Interviewer: What surface does this nanobody cover?

Designer: A patch on a PhzF family phenazine biosynthesis protein from Pseudomonadota, made up mainly of the N-terminal strand and a largely nonpolar helix face beside it. All structures and binding changes here are computed, not measured.

Interviewer: The target sequence is: MTTRRFLQLDVFSARPGSGNPLAVVLDAQGLDDAAMQAIARWTKLPETTFVFPAESTHSSYRLRMFSPQKEVPFAGHPSVGTAHAVLEAGLAAPQDGVLVQDGIAGRLPLRVEQRGGNRSIAIRTPRARVAEQVDANDPRLRDALQGWPLGTLPPALMDGGRTWWVVELASEAALRGLQPDWDAIAGLAESTGSMGVFAYARAGAPGANDLAVR

The starting nanobody is: EVQLVESGGGLVRAGGSLRLSCAASLRVFANSTNTAGWFRQDPGKEREFVAAILLAFSLVSYPDSVKGRFTISKDNARNAVYLQMNNLKPEDTAVYYCAVGRGPIRSPEDVDYWGQGTQVTVSS

Predicted starting complex, target first:
Amino acid sequence: MTTRRFLQLDVFSARPGSGNPLAVVLDAQGLDDAAMQAIARWTKLPETTFVFPAESTHSSYRLRMFSPQKEVPFAGHPSVGTAHAVLEAGLAAPQDGVLVQDGIAGRLPLRVEQRGGNRSIAIRTPRARVAEQVDANDPRLRDALQGWPLGTLPPALMDGGRTWWVVELASEAALRGLQPDWDAIAGLAESTGSMGVFAYARAGAPGANDLAVR
Amino acid sequence: EVQLVESGGGLVRAGGSLRLSCAASLRVFANSTNTAGWFRQDPGKEREFVAAILLAFSLVSYPDSVKGRFTISKDNARNAVYLQMNNLKPEDTAVYYCAVGRGPIRSPEDVDYWGQGTQVTVSS
């Protein structure tokens, strides 16, 4: 009988107020789709990931992700949490600071940095689709974005597995100084079926962007 | 109706080994949704998670404090769950409790049924 390592993690970002539970099955070889779905239902967490050995030299490991209801092609915090679990278990090592996960969304690199006892893992998400693009004066956005120093790009509802209103601010200073009305943002999320607002600003220097998620 | 009976506790020197057993009343280990596990408790403290196994798929989990030293396993024919404890340290001294829950076990709140406990004492 094959035992399979199982972990439950809290995945934290550097941004305040975010911690997401994740279940990871590290030794998933031999599980079929029905078994993986049943395990995900048993965990009752938003996502459960399943780790398989790499099948080529182009990836570090394979993974699949399930909600209690269905397989999910990609989600950011499960990818980061799974990479952490893989590293802690010694199942793969970064090459030049990079792990490559192989999933339904394709091969996605993760940058791994280690500073003393601290580990930082970052992944570029798959391309999101524009579900809806609206004028900044759209009545649905009015209360949530009131007083925000907006950039030039129109707000958009983006669908990359979960939906977010993506809103550009005029500057990094505007982003850092933003005083969100959390009740208004929650109302927007509820009325539009979205997760809320993803606010960003372009850096003044080429090639650098910092994003804040609320 | 679910009864859990632990055995295998005792006194052992540091670096030694013990094997704990938990025999369960009928059908606990035939139920694919049950999780069996072990917790331990120092006097005056809350029970601490030690090991768990999801019975249907043999998913096993351990905290860092025992990982690599302790192994949970099951025996469906004997309706039993075991905890093999190797390289024991004085800080492993505690009362060890068998536990069963209908979902993942991580903390005492997740447990539906407890055993009576068996004492493990590790001398230096």

Numbering each chain sequentially, how do they meet?

Designer: In the binder's CDR2, Ser58 and Val60 form backbone hydrogen bonds with the target strand at Arg4 and Phe6. Binder Phe57 and Leu59 lie against nonpolar side chains, and all three CDRs touch target Trp42.

Interviewer: With p.Val60Lys, is binding tightened or loosened?

Designer: Greatly loosened, the prediction says. Binder Val60 rests against target Thr3 while pairing with the strand, but with lysine no reliable pose emerges. A β-branched side chain probably suits this pairing better than a long, charged one. The starting design remains the baseline, our best so far.

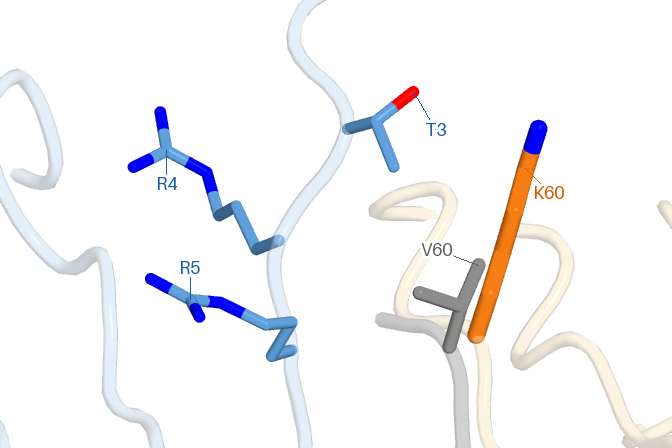
Binder p.Val60Lys beside target Thr3, Arg4 and Arg5, with the old side chain gray, the new one orange and target residues blue. The close-ups each come from a single predicted structure, whose polar contacts are dashed; a bond that most other predictions lack is treated as absent in the text.

Interviewer: Is p.Ser61Tyr/p.Gly103Phe enhancing, neutral or detrimental?

Designer: Enhancing, in predicted affinity. Binder Tyr61 touches target Phe6, as serine does. In CDR3, Gly103 only grazes target Trp42, whereas phenylalanine reaches Phe6, Trp42 and Thr43. Other contacts shift, with binder Pro104 leaving Trp42. Added aromatic surface may help, though this design alone cannot say which ring matters. Both mutations enter the baseline.

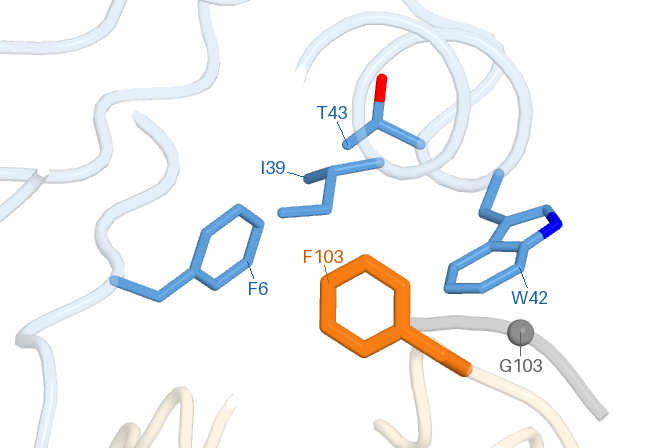
Binder p.Gly103Phe with target Phe6, Ile39, Trp42 and Thr43.

Interviewer: How does p.Phe57Met/p.Leu59Gly look for binding?

Designer: Very poor; predicted binding deteriorates sharply. In the baseline, binder Phe57 covers target Leu31, Ala35, Ile39 and Trp42, while binder Leu59 sits among target Arg4, Phe6, Val25 and Ile39. The variant cannot be placed confidently. Losing a ring and a whole side chain plausibly hollows out this hydrophobic cluster, and neither mutation is kept.

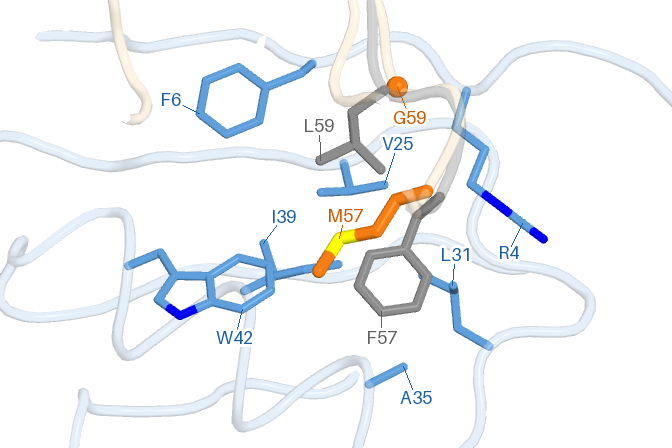
Binder p.Phe57Met/p.Leu59Gly overlaid on the baseline pose, with target Phe6, Val25, Leu31 and Ile39.

Interviewer: Is p.Thr33Val/p.Phe57Arg/p.Leu59Phe predicted to be the better binder?

Designer: No, far worse. Binder Thr33, in CDR1, touches target Trp42 in the baseline, but the variant has no dependable pose to compare. Arginine brings charge to the nonpolar helix face, and phenylalanine may overfill leucine's space, though the three effects cannot be separated. The baseline stands.

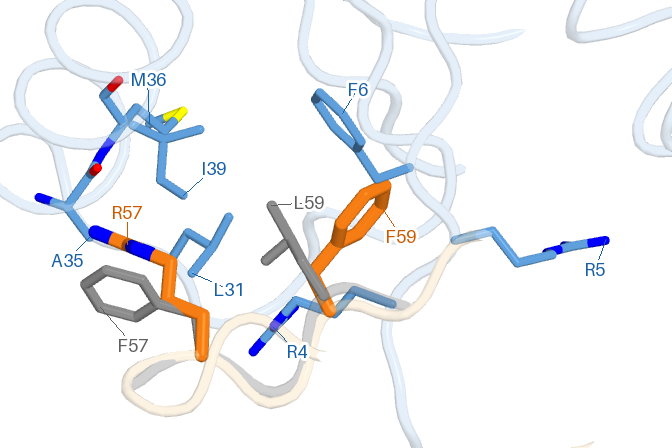
Binder p.Phe57Arg/p.Leu59Phe overlaid on the baseline pose, with target Phe6, Leu31, Ala35 and Ile39.

Interviewer: Does p.Phe103Gly tighten or loosen binding?

Designer: It tightens it, going by the prediction. The ring's contacts with target Phe6, Trp42 and Thr43 shrink to a light brush with Trp42. However, binder Thr35 now hydrogen-bonds to that tryptophan and binder Tyr61 leans on it, so the ring may have obstructed its neighbours. This new baseline differs from the start only by p.Ser61Tyr, which credits the tyrosine with the gain so far.

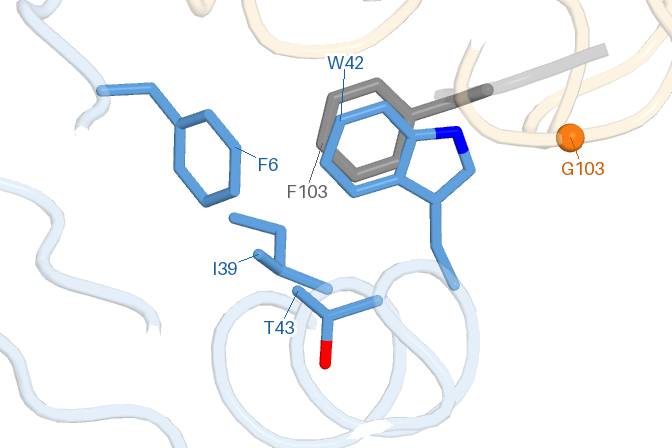
Binder p.Phe103Gly with target Phe6, Ile39, Trp42 and Thr43.

Interviewer: How would you classify p.Thr33Met/p.Leu54Met/p.Phe57Tyr?

Designer: As enhancing computed affinity. Binder Thr33 by now hardly reaches target Trp42, whereas Met33 lies against Ala38 and Trp42 and makes a backbone hydrogen bond to the latter. Binder Met54, in CDR2, keeps leucine's contact with that tryptophan. Binder Tyr57 retains target Ala35 and Ile39 and trades Ala38 for Leu31. Fuller coverage of the helix may explain the gain, but the credit belongs to the set, and all three carry forward.

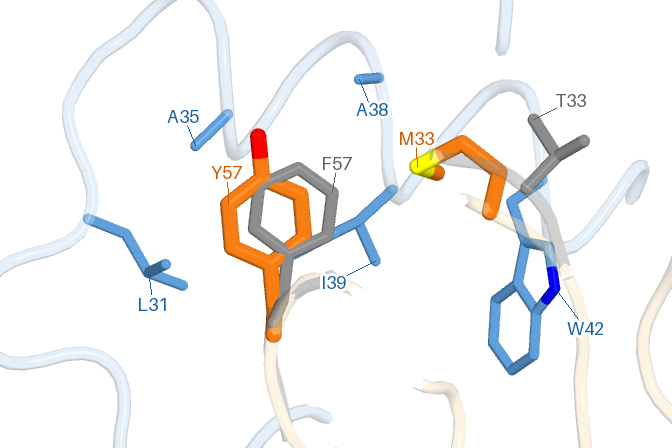
Binder p.Thr33Met/p.Phe57Tyr with target Leu31, Ala35, Ala38, Ile39 and Trp42.

Interviewer: How does p.Tyr57Leu/p.Leu59Val/p.Arg102Leu look?

Designer: Poor, with a large drop in modelled binding and no trustworthy pose. Binder Arg102, in CDR3, only skims target Trp42, while binder Tyr57 and Leu59 fill the patch around target Ile39. Shrinking those two seems the likelier cause, even though both stay hydrophobic. The baseline is unchanged.

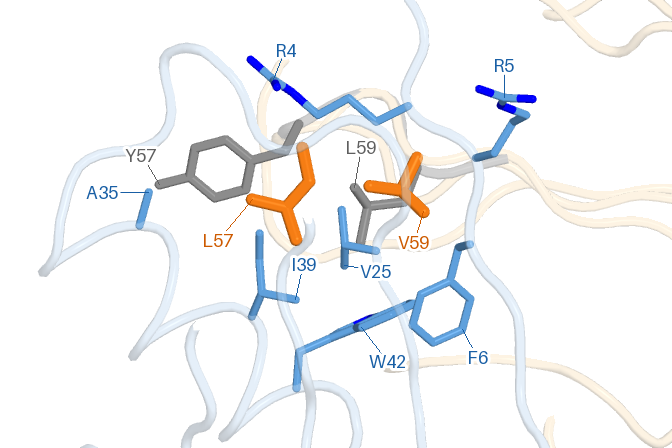
Binder p.Tyr57Leu/p.Leu59Val overlaid on the baseline pose, with target Phe6, Val25, Ala35 and Ile39.

Interviewer: Is the p.Arg106Ala design predicted to bind better?

Designer: No, comparably. Binder Arg106, in CDR3, touches and hydrogen-bonds to target Gln8, while alanine makes no lasting contact. That bond apparently adds little, perhaps because water can satisfy both partners. Arginine stays.

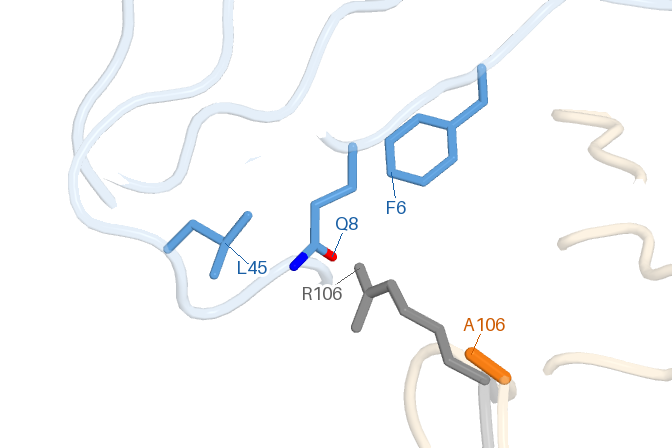
Binder p.Arg106Ala with target Phe6, Gln8 and Leu45.

Interviewer: With p.Tyr61Ile/p.Arg106Phe, is binding tighter or looser?

Designer: Much looser, as modelled. The contacts don't explain it: binder Ile61 still touches target Phe6, and binder Phe106 loses the hydrogen bond but meets both Gln8 and Phe6 on the target. Given tyrosine's earlier benefit, I suspect its removal, although the new phenylalanine could contribute. Neither is retained.

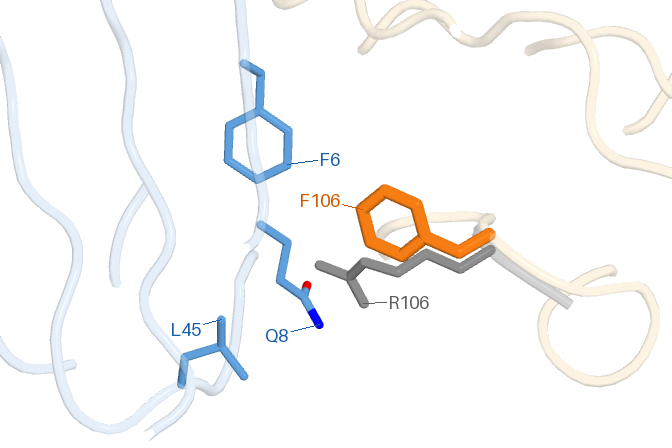
Binder p.Arg106Phe with target Phe6, Gln8 and Leu45.

Interviewer: Is p.Ala30Arg enhancing, neutral or detrimental?

Designer: Neutral, by prediction. Neither side chain at this CDR1 position contacts the target consistently, which probably explains the indifference. The baseline keeps alanine.

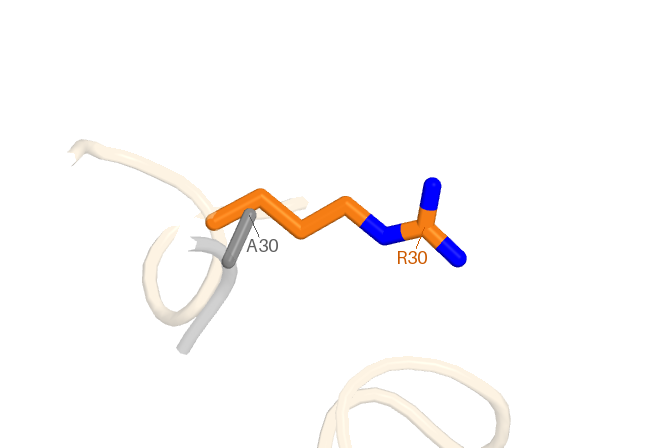
Binder p.Ala30Arg, with no target residue near enough to draw.

Interviewer: What is the outlook for p.Tyr57Arg/p.Leu59Phe?

Designer: Poor; expected binding falls steeply. The baseline's packing around target Ile39 gives way to an uncertain pose. These same replacements appear earlier alongside a mutation at binder position 33, and here they do the damage without it. Charge, crowding or both could be responsible. The baseline holds.

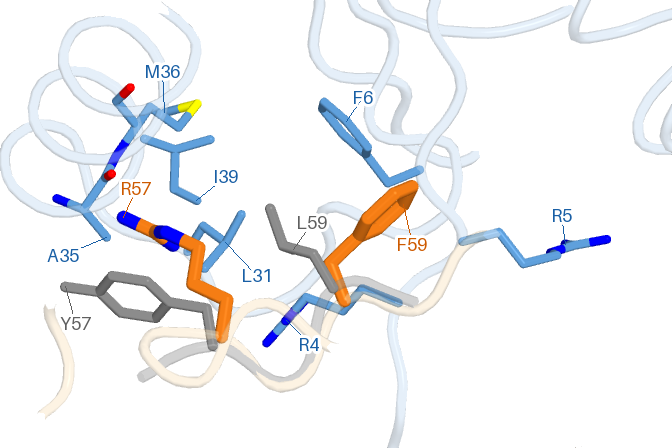
Binder p.Tyr57Arg/p.Leu59Phe overlaid on the baseline pose, with target Phe6, Leu31, Ala35 and Ile39.

Interviewer: Is p.Tyr57Ile/p.Val60Tyr expected to be the better binder?

Designer: No, it is predicted far worse, with no convincing placement. It removes the ring lying on target Leu31, Ala35 and Ile39, and puts a bulky residue beside target Thr3. Like lysine, tyrosine lacks valine's compact, branched shape and may disturb strand pairing, but either mutation could be at fault. Both are dropped.

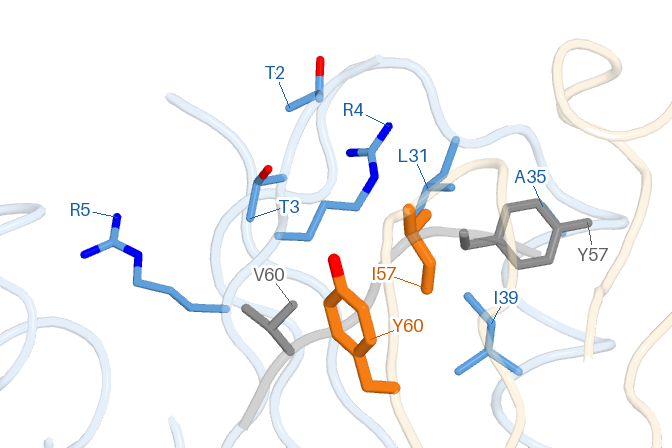
Binder p.Tyr57Ile/p.Val60Tyr with target Thr3, Arg4, Leu31, Ala35 and Ile39.

Interviewer: Does p.Tyr57His tighten or loosen things?

Designer: It loosens predicted binding. Histidine touches the same target residues, Leu31, Ala35 and Ile39, and binder Met54 even gains contact with Ile39, so the contacts alone give no reason. A smaller, more polar ring presumably buries this surface less favorably. Tyrosine stays.

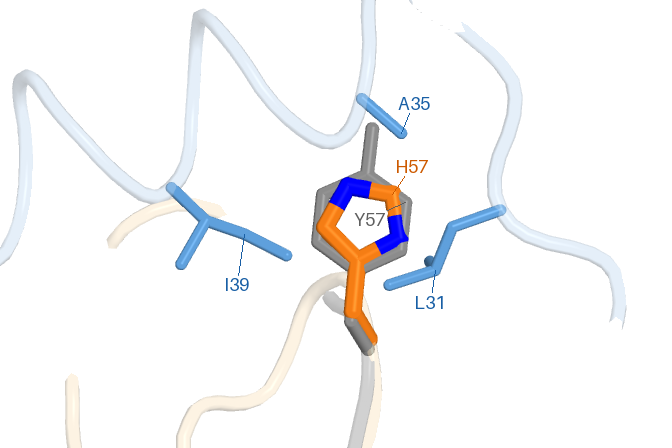
Binder p.Tyr57His with target Leu31, Ala35 and Ile39.

Interviewer: How do you classify p.Arg106Ile?

Designer: Neutral for computed affinity. Isoleucine still touches target Gln8 without the hydrogen bond, and binder Lys74 loses contact with target Met1. As with alanine, the bond seems dispensable. The baseline remains.

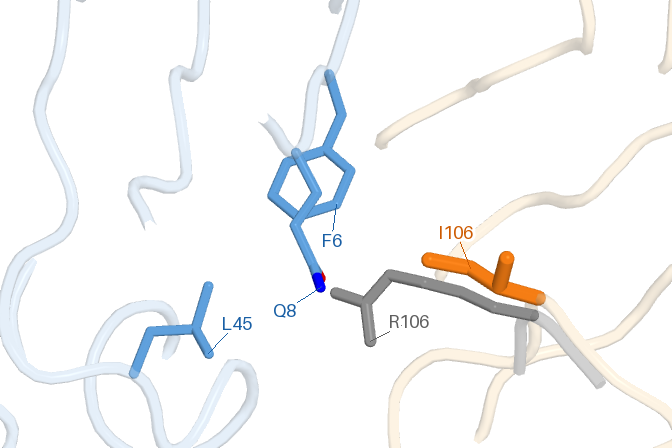
Binder p.Arg106Ile with target Phe6, Gln8 and Leu45.

Interviewer: How does p.Tyr57Ala/p.Ser58Tyr/p.Tyr61Phe look?

Designer: Very poor; modelled binding deteriorates greatly, and no pose is reliable. Alanine removes the ring covering the target helix, tyrosine replaces the small serine paired with target Arg4, and phenylalanine drops a hydroxyl from the ring touching target Phe6. The lost ring is a plausible cause, but is not isolated. None carries forward.

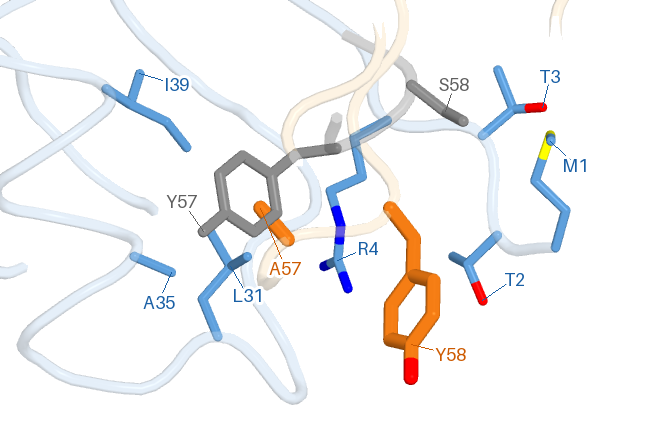
Binder p.Tyr57Ala/p.Ser58Tyr with target Thr3, Arg4, Leu31, Ala35 and Ile39.

Interviewer: Which design is best overall?

Designer: The one carrying p.Thr33Met/p.Leu54Met/p.Phe57Tyr/p.Ser61Tyr. It is predicted to bind far better than the start, with a confidently modelled interface.

Its sequence is: EVQLVESGGGLVRAGGSLRLSCAASLRVFANSMNTAGWFRQDPGKEREFVAAIMLAYSLVYYPDSVKGRFTISKDNARNAVYLQMNNLKPEDTAVYYCAVGRGPIRSPEDVDYWGQGTQVTVSS

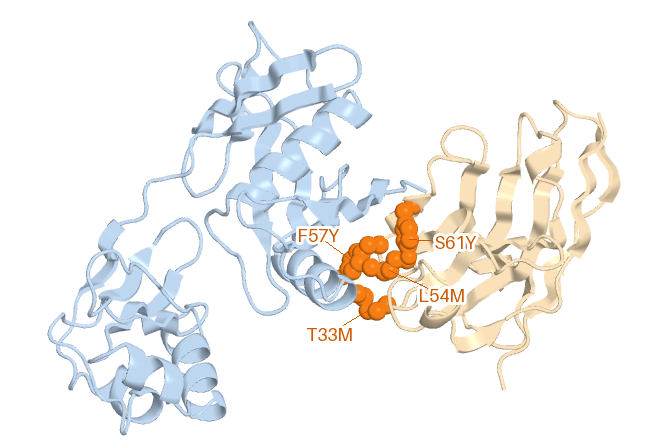
The final complex, with the target pale blue, the binder pale orange and side chains that differ from the start as orange spheres.

Interviewer: So what does this target want from a binder?

Designer: The predictions favor a CDR2 that pairs with the target strand through Ser58 and Val60 and covers the neighbouring hydrophobic patch with a large aromatic ring at 57 and leucine at 59. They also favor binder Tyr61 against target Phe6. Around target Trp42, the preferred arrangement has flexible, nonpolar methionines at binder positions 33 and 54, supported only as a set with Tyr57, and a hydrogen bond from binder Thr35.

Binder position 30 tolerates arginine, and 106 accepts alanine or isoleucine, without predicted gain. Avoid lysine at 60 and histidine at 57, each unfavorable alone. Be wary of resizing Leu59 too, though it only ever changes together with position 57: every design lacking an aromatic ring at 57 is predicted to bind far worse, always with other mutations alongside.